# Mutating a minibinder against a bacterial DUF1684 protein

The starting design was a 71-residue minibinder that laid a β-sheet and a helix against its target, a bacterial DUF1684 domain-containing protein. All structures and binding effects here are model predictions, and experiments might show otherwise.

Target sequence: MRDLTLPRVASLHYFPTNSDWIIRARWQALPSPLQQPVDQKGGTTTTVTLTHTAHFTHAGHAVALLATHWKGGKPMFVIRDQTSGRETYAASRFLIGEDASDAEITLDFNRAFTPPCGFTDFAICPLPPRDNILPFRIEAGERLTAII

Starting design: QRRRRLVFEWTINIPEKDFDKFLGEFAILKQDGNEYVVRTKNGYILYLEVTKYVDPKTKRRRVDIKFYREQ

Co-folded model of the target and the binder:
């Protein structure tokens, strides 16, 4: 498998892979499930059952990401950061957590991706909760290339 | 030996009457029956699997669209 390691210096759709954005976060089960409101693109609001949060520190910021969705038995985080609406889709990116144990989960932001709403107006996608709107740049993962 | 990783798989459901408008968001690169390869306006390649059906409860014509990308 040659060259699967040439990520991305040649790819307009991704930031260069950065191992600093592979984070082993603390995986916290809540004492009891909570009902968490989630806004959706298009103006509706749904409610999800929140059972876990993922915690890490970056550049002096303490982060507690809410795991508002689950895909294939894995938590999916809906996030926004300071790249949103600049290099990345304005509303959010999705991140699937990997390798969860009772205490830890891997957040590989190099695998953050554009939700379907970034590609079609016919998709209805969740928006990030306030806790998942981050005050720093995540320069990893998928970008959204402007049409020219 | 082929290594393929889906970035994501997502399904949407729309009225059949909206399907042509949905497809109109893309340039169709290839079609084989109910399967499409399309390009978005931003240059991304998506794979579509389309299932048209009549909802047995409401009798309305619907379309399930499963789509995904490979990384």

The interface centred on two target phenylalanines. Binder residues T40, Y44, L46 and R69 surrounded F119, while I12, I14, D18, K21, F22 and E25 gathered around F122. On the binder's first strand, F8 met the target's F113, and W10 lay against its F94 and P116. Polar links included a salt bridge from binder R69 to target E142 and hydrogen bonds from binder E25 to target T120 and the D121 backbone.

Each variant was made from, and compared with, the best design up to that point, which I call the working design.

## V7F and K41A

The V7F/K41A variant was predicted to bind about as well as the starting design, which was kept. On the binder's first strand, V7 had grazed the target's Y14, and the larger phenylalanine found no lasting partner. Loop position 41 stayed out of the interface. Elsewhere, binder W10 gained contact with target K71, while binder E9 lost its backbone hydrogen bond to that residue.

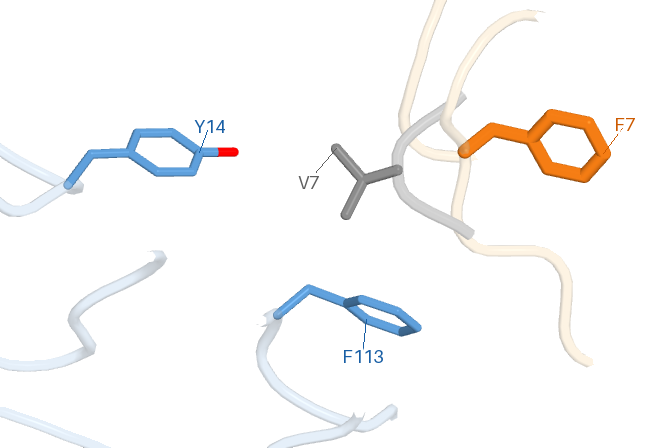
V7F near target Y14 and F113, with the old side chain gray, the new one orange and target residues blue, as in all the close-ups. Each close-up shows one of several predicted models, with close polar atoms joined by dashes; the description keeps to bonds found in a majority of the models.

## F8A and F67P

For F8A with F67P, predicted binding was weaker than the working design's. Alanine gave up the aromatic contact with target F113, and proline lost a slight touch on target T120. Proline also lacks the backbone NH that normally pairs one strand with the next, so it may have disturbed the binder's fifth strand. Either mutation could have been responsible.

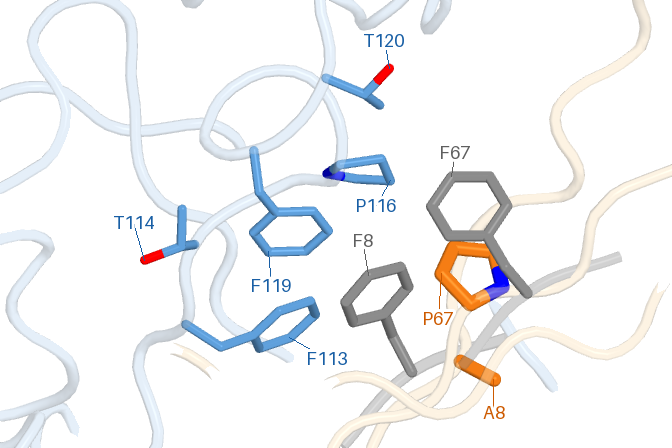
F8A and F67P with target F113, P116, F119 and T120.

## F22S and E25M

Together, F22S and E25M pushed predicted binding sharply downward. Both helix residues had rested against target T120 and F122, with E25 also supplying hydrogen bonds. The variant could not be placed reliably on the target, so its contacts are unknown, but removing an aromatic ring and a polar anchor together plausibly undid the helix's grip.

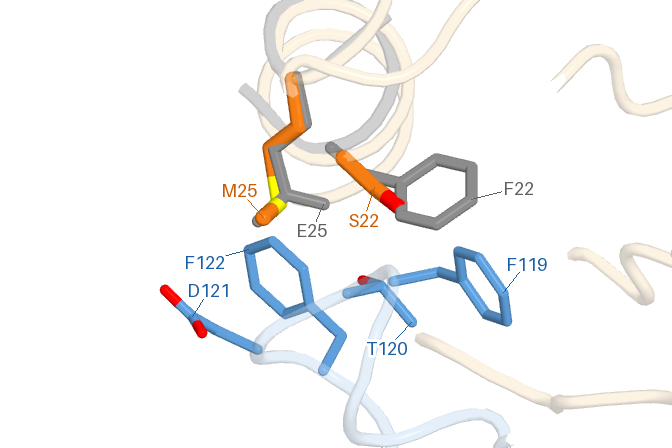
F22S and E25M beside target T120, D121 and F122.

## R3H and R69F

Modelled engagement of the target waned with R3H and R69F. Loop position 3 had no stable partner either way. On the fifth strand, phenylalanine at 69 lay against target F113 and F119 but could not form the salt bridge to E142. The binder shifted, losing its E9 hydrogen bond to target K71 and its N42 contact with target L144. The added aromatic packing apparently did not compensate.

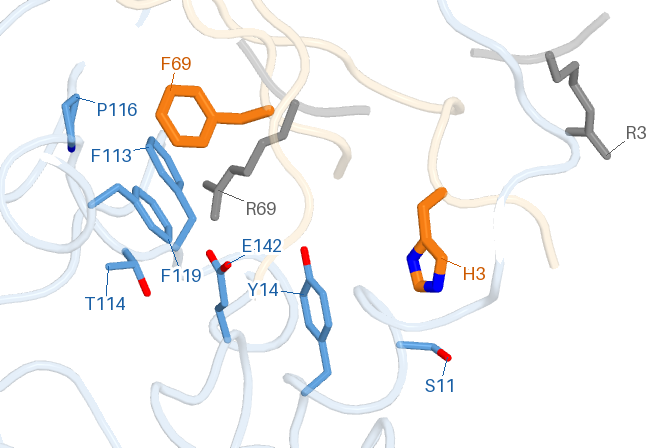
R69F and R3H, with target F113, F119 and E142 among the residues drawn.

## N42Q and F67M

Predicted binding improved with N42Q and F67M, and this variant became the working design. The longer glutamine kept the binder loop against target L144, methionine brushed target T120 much as phenylalanine had, and binder W10 picked up target K71. Such small differences neither explained the gain nor showed which mutation mattered.

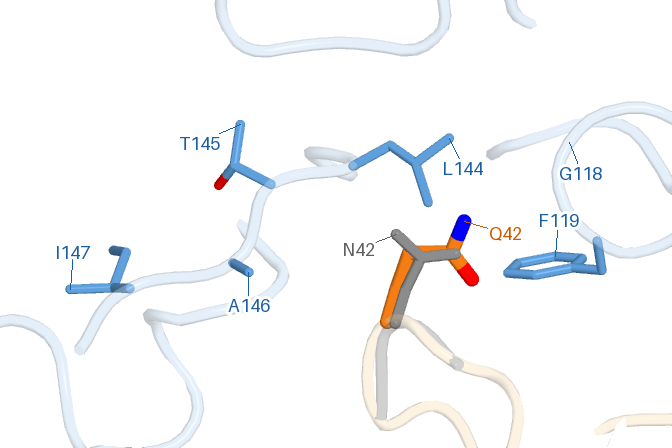
N42Q near target G118, F119 and L144.

## Y44E and R69Y

The Y44E/R69Y variant was expected to bind less avidly than the working design. On the fourth strand, Y44 had contacted target H13, F119, E142 and L144, hydrogen-bonding to H13 and the R143 backbone. Glutamate kept only F119 and brought a negative charge near E142. In the shifted complex, tyrosine at 69 met F113 and F119 and traded the E142 salt bridge for a hydrogen bond. Both mutations thus probably made the electrostatics around E142 less favorable.

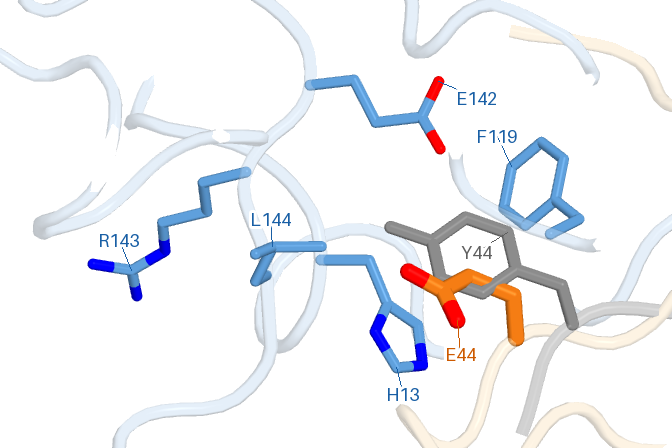
Y44E among target H13, F119, E142, R143 and L144.

## R3K and F26M

With R3K and F26M, computed binding was weaker than the working design's. Both loop positions lost faint contacts, R3 with target T17 and F26 with target F119 and T120. As the binder moved, its Q42 went from target L144 to F119, and its Y44 left target H13 to hydrogen-bond with T114. F26 may have helped hold the binder's shape, although the contacts did not establish that.

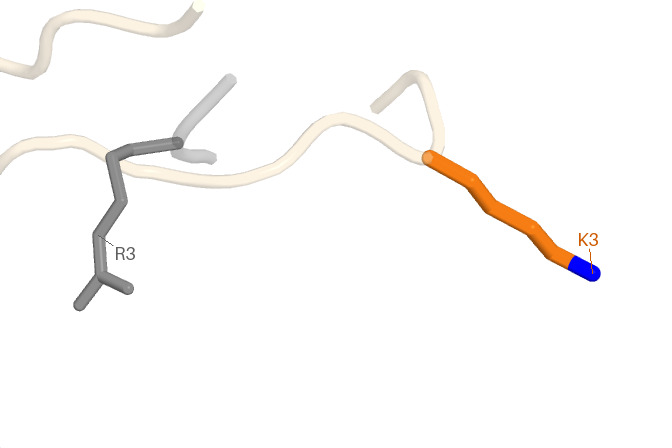
R3K, with the old binder laid onto the new pose and no target residue near enough to draw.

## E25S and R69Y

E25S combined with R69Y sent predicted binding downward. Serine, much shorter than glutamate, no longer reached target T120, D121 or F122. The binder settled differently, and tyrosine at 69 hydrogen-bonded to the target's T114 backbone instead of pairing with E142. Polar anchors were lost at both positions, so their costs could not be separated.

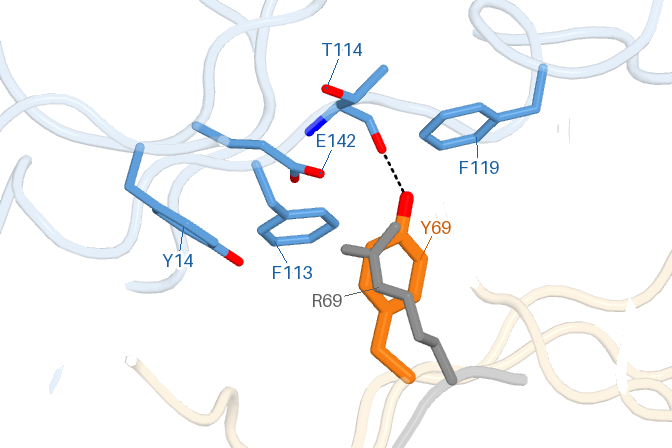
R69Y with target F113, T114, F119 and E142.

## Y44N and R69A

Predicted engagement fell off in the Y44N/R69A variant. Asparagine retained only target F119 from the tyrosine's broad footprint, and alanine at 69 left the interface. The binder repositioned and its Q42 gained a hydrogen bond to the target's G118 backbone. Unlike Y44E, this pair placed no acid near target E142, making the missing salt bridge a likely common factor.

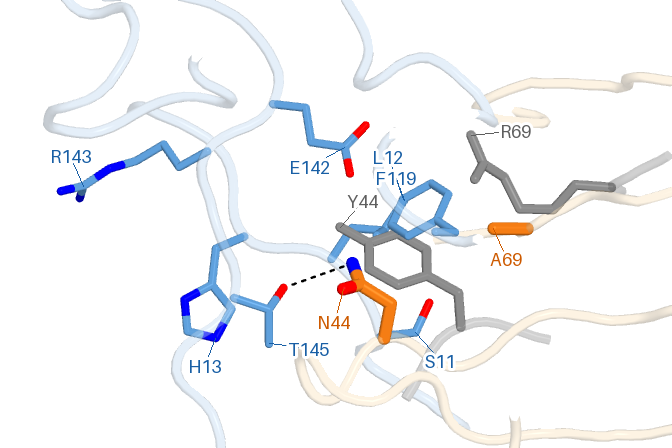
Y44N and R69A near target H13, F119, E142 and R143.

## E25K and G43L

Modelled binding worsened with E25K and G43L. Lysine might seem a natural partner for the target's acidic D121, but it made no lasting contact, and the glutamate's hydrogen bonds disappeared. Leucine, at the start of the fourth strand, only skimmed target H13 and I148 as the binder shifted. The hydrogen bonds may have outweighed the charge repulsion, though replacing a glycine could also have strained the binder.

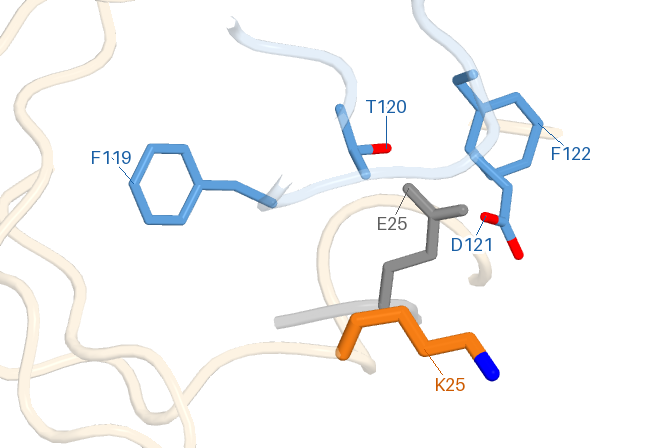
E25K beside target T120, D121 and F122.

## Q1M and Y44W

The Q1M/Y44W variant was predicted to bind about as avidly as the working design, which stayed unchanged. The binder's first residue lost a marginal contact with target T17. Tryptophan covered target H13, Y14, F119 and E142 but gave up L144 and the tyrosine's hydrogen bonds, suggesting that those bonds were dispensable.

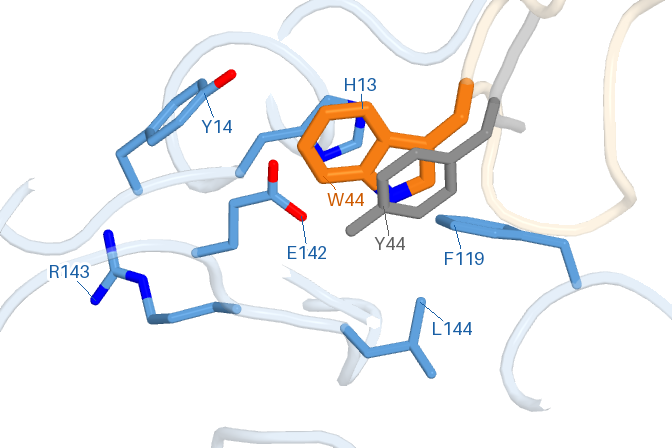
Y44W among target H13, Y14, F119 and E142.

## R5Y and K21E

For R5Y with K21E, predicted binding was on par with the working design's, and neither was adopted. R5, on the first strand, had no consistent partner, and tyrosine merely grazed target R111. On the helix, glutamate leaned on target F122 as lysine had. That contact survived a charge reversal, so it probably relied on the side chain's carbon atoms.

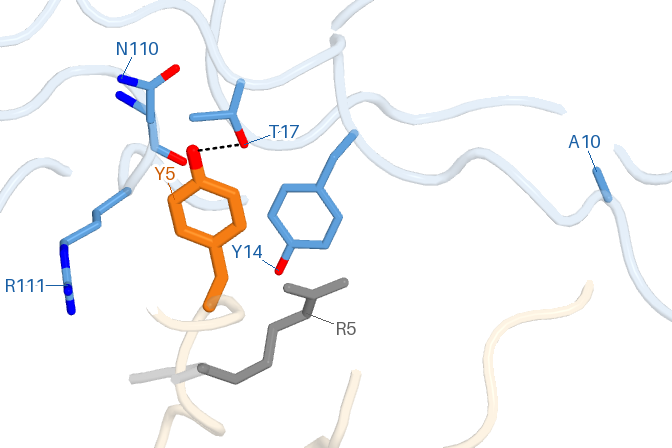
R5Y near target Y14, N110 and R111.

## W10T and T40S

W10T and T40S moved predicted binding upward, and both entered the working design. Threonine, a good strand former, kept target P116 but released K71 and F94. On the third strand, serine touched target F119 more lightly than threonine had.

The binder shifted, bringing its V7 onto target F113 and its M67 onto target P116. Binder I12 left target A123, and binder R5 approached the similarly charged target R111. Less bulk may have let the sheet seat better, but neither mutation was tested alone.

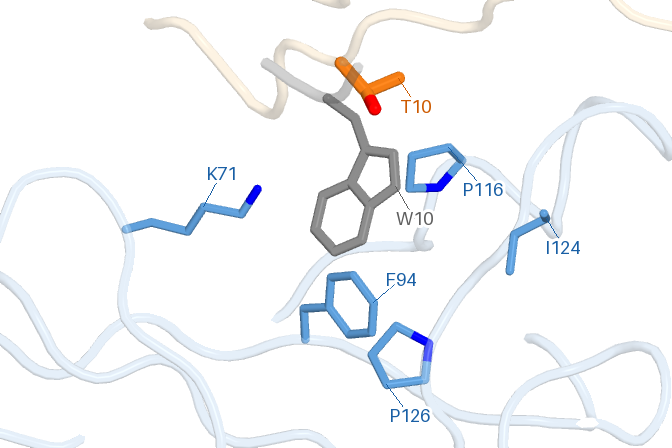
W10T with target K71, F94 and P116.

## V7I and Y44A

Computed engagement intensified with V7I and Y44A, and the pair was carried forward. Isoleucine kept the contact with target F113 and offered it a little more hydrophobic surface. Alanine retained only target F119, yet as the binder readjusted, its S40 settled against F119 and its I12 regained target A123. The tyrosine's many contacts were evidently not required here, and removing the ring may have made room for a closer fit.

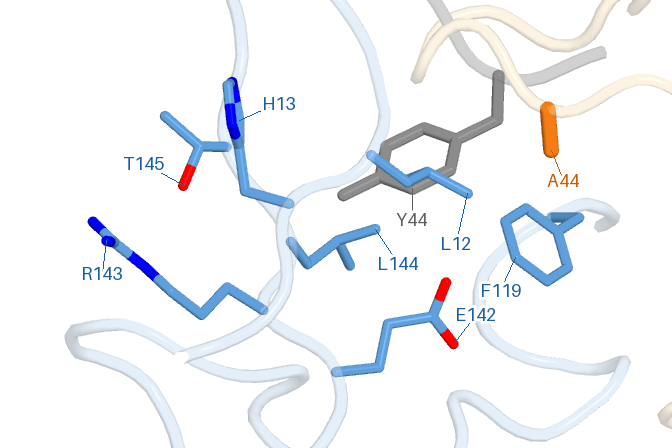
Y44A near target H13, F119, E142 and L144.

## S40D and R69W

Predicted binding deteriorated badly with S40D and R69W. Both original residues had flanked target F119, with R69 also bridging to E142. No dependable complex emerged to inspect. A carboxylate beside the hydrophobic ring, a bulky indole and the loss of the salt bridge could each have contributed.

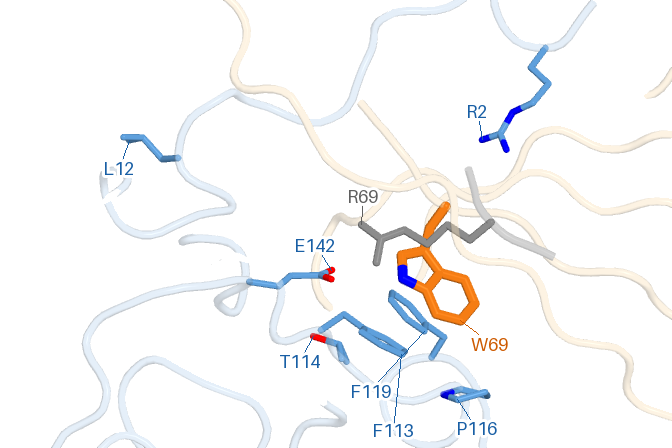
R69W with target F113, P116, F119 and E142.

## K21A and E49T

The K21A/E49T variant was expected to bind about as well as the working design and was not kept. Even alanine at 21 still touched target F122, so the lysine's length and charge seemed unnecessary. Position 49, on the fourth strand, stayed off the target with either side chain.

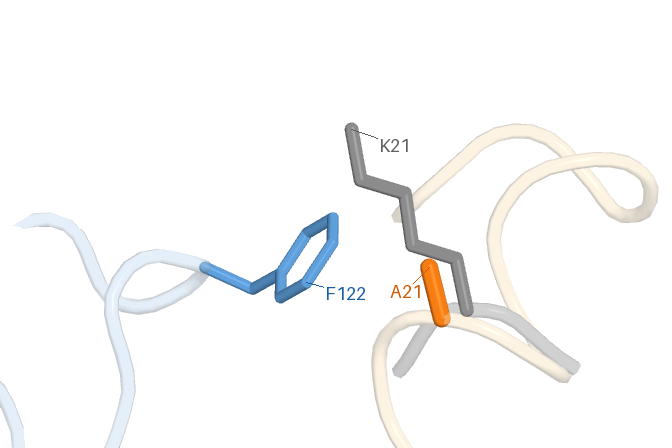
K21A beside target F122.

## I7L and Q42N

With I7L and Q42N, predicted binding was weaker than the working design's. Leucine still met target F113. Q42 had by now been contacting target F119 and L144 and hydrogen-bonding to the G118 backbone, whereas the shorter asparagine kept only F119. New contacts from binder F22 to target T120 and binder Q71 to target Y14 apparently fell short of compensating. This fitted the earlier gain with N42Q, although leucine's different branching could also have mattered.

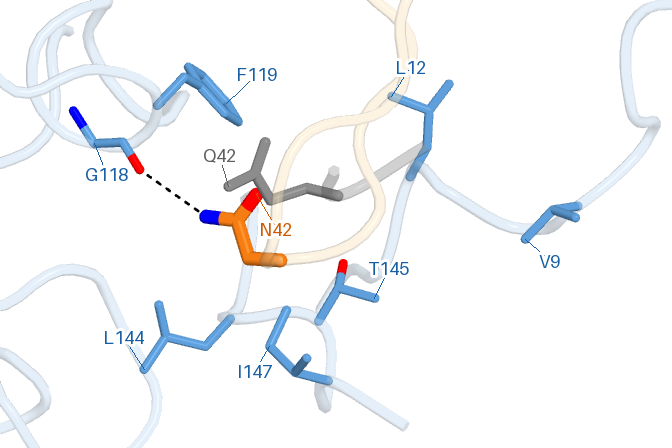
Q42N near target G118, F119 and L144.

## F8Y and K21L

F8Y and K21L pushed modelled binding downward. F8 had been nestled among target F113, P116 and F119, and tyrosine lost the F119 contact. Leucine at 21 stayed against target F122. Since that position had tolerated glutamate and alanine, I would suspect the tyrosine's hydroxyl in a hydrophobic spot, without ruling out the leucine.

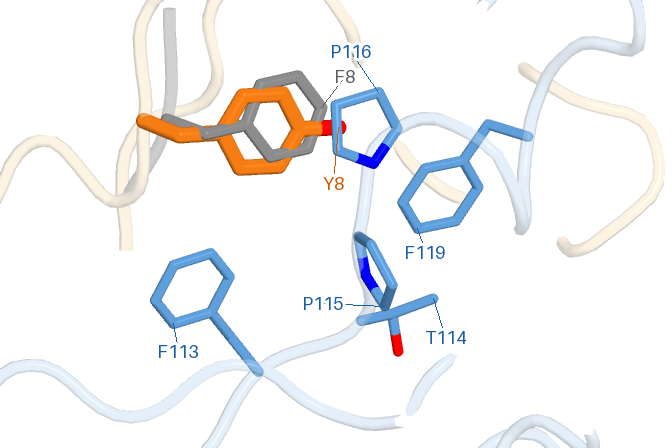
F8Y with target F113, P116 and F119.

## The final design

The best design overall came from the V7I/Y44A step and carried V7I, W10T, T40S, N42Q, Y44A and F67M. It was predicted to bind far better than the start, through a confidently modelled interface.

Final sequence: QRRRRLIFETTINIPEKDFDKFLGEFAILKQDGNEYVVRSKQGAILYLEVTKYVDPKTKRRRVDIKMYREQ

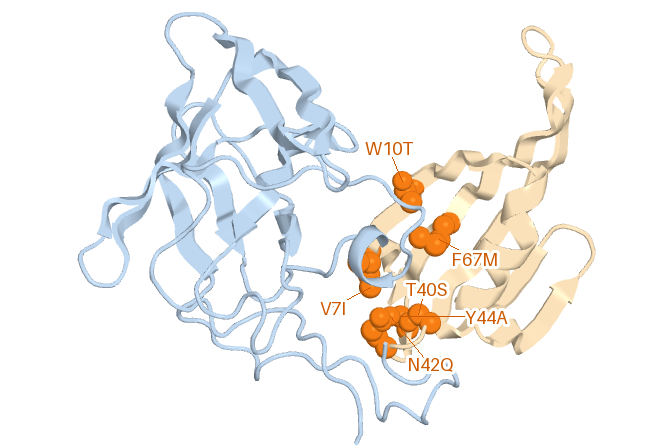
The whole final complex, with the target pale blue, the binder pale orange and side chains that differ from the start as orange spheres.

## What this target wants

The predictions favored hydrophobic cover for the target's F113, P116, F119 and F122. Binder I7 and F8 met F113, while F8, a compact T10 and a flexible M67 met P116. Around F119, small residues at 40 and 44 worked alongside F8 and L46. Binder I12, I14 and F22 covered F122, with position 21 tolerating several side chains.

The favored polar anchors were binder E25 for target T120 and the D121 backbone, Q42 for the G118 backbone, and R69 for E142. Every variant that replaced E25 or R69 was predicted to bind worse, though always with a second mutation present.

The predictions argued for keeping those anchors and the phenylalanines at 8 and 22, and for avoiding acids at 40 or 44 and proline in the fifth strand. They also gave no reason to add bulk for its own sake, since the best design had shed both W10 and Y44.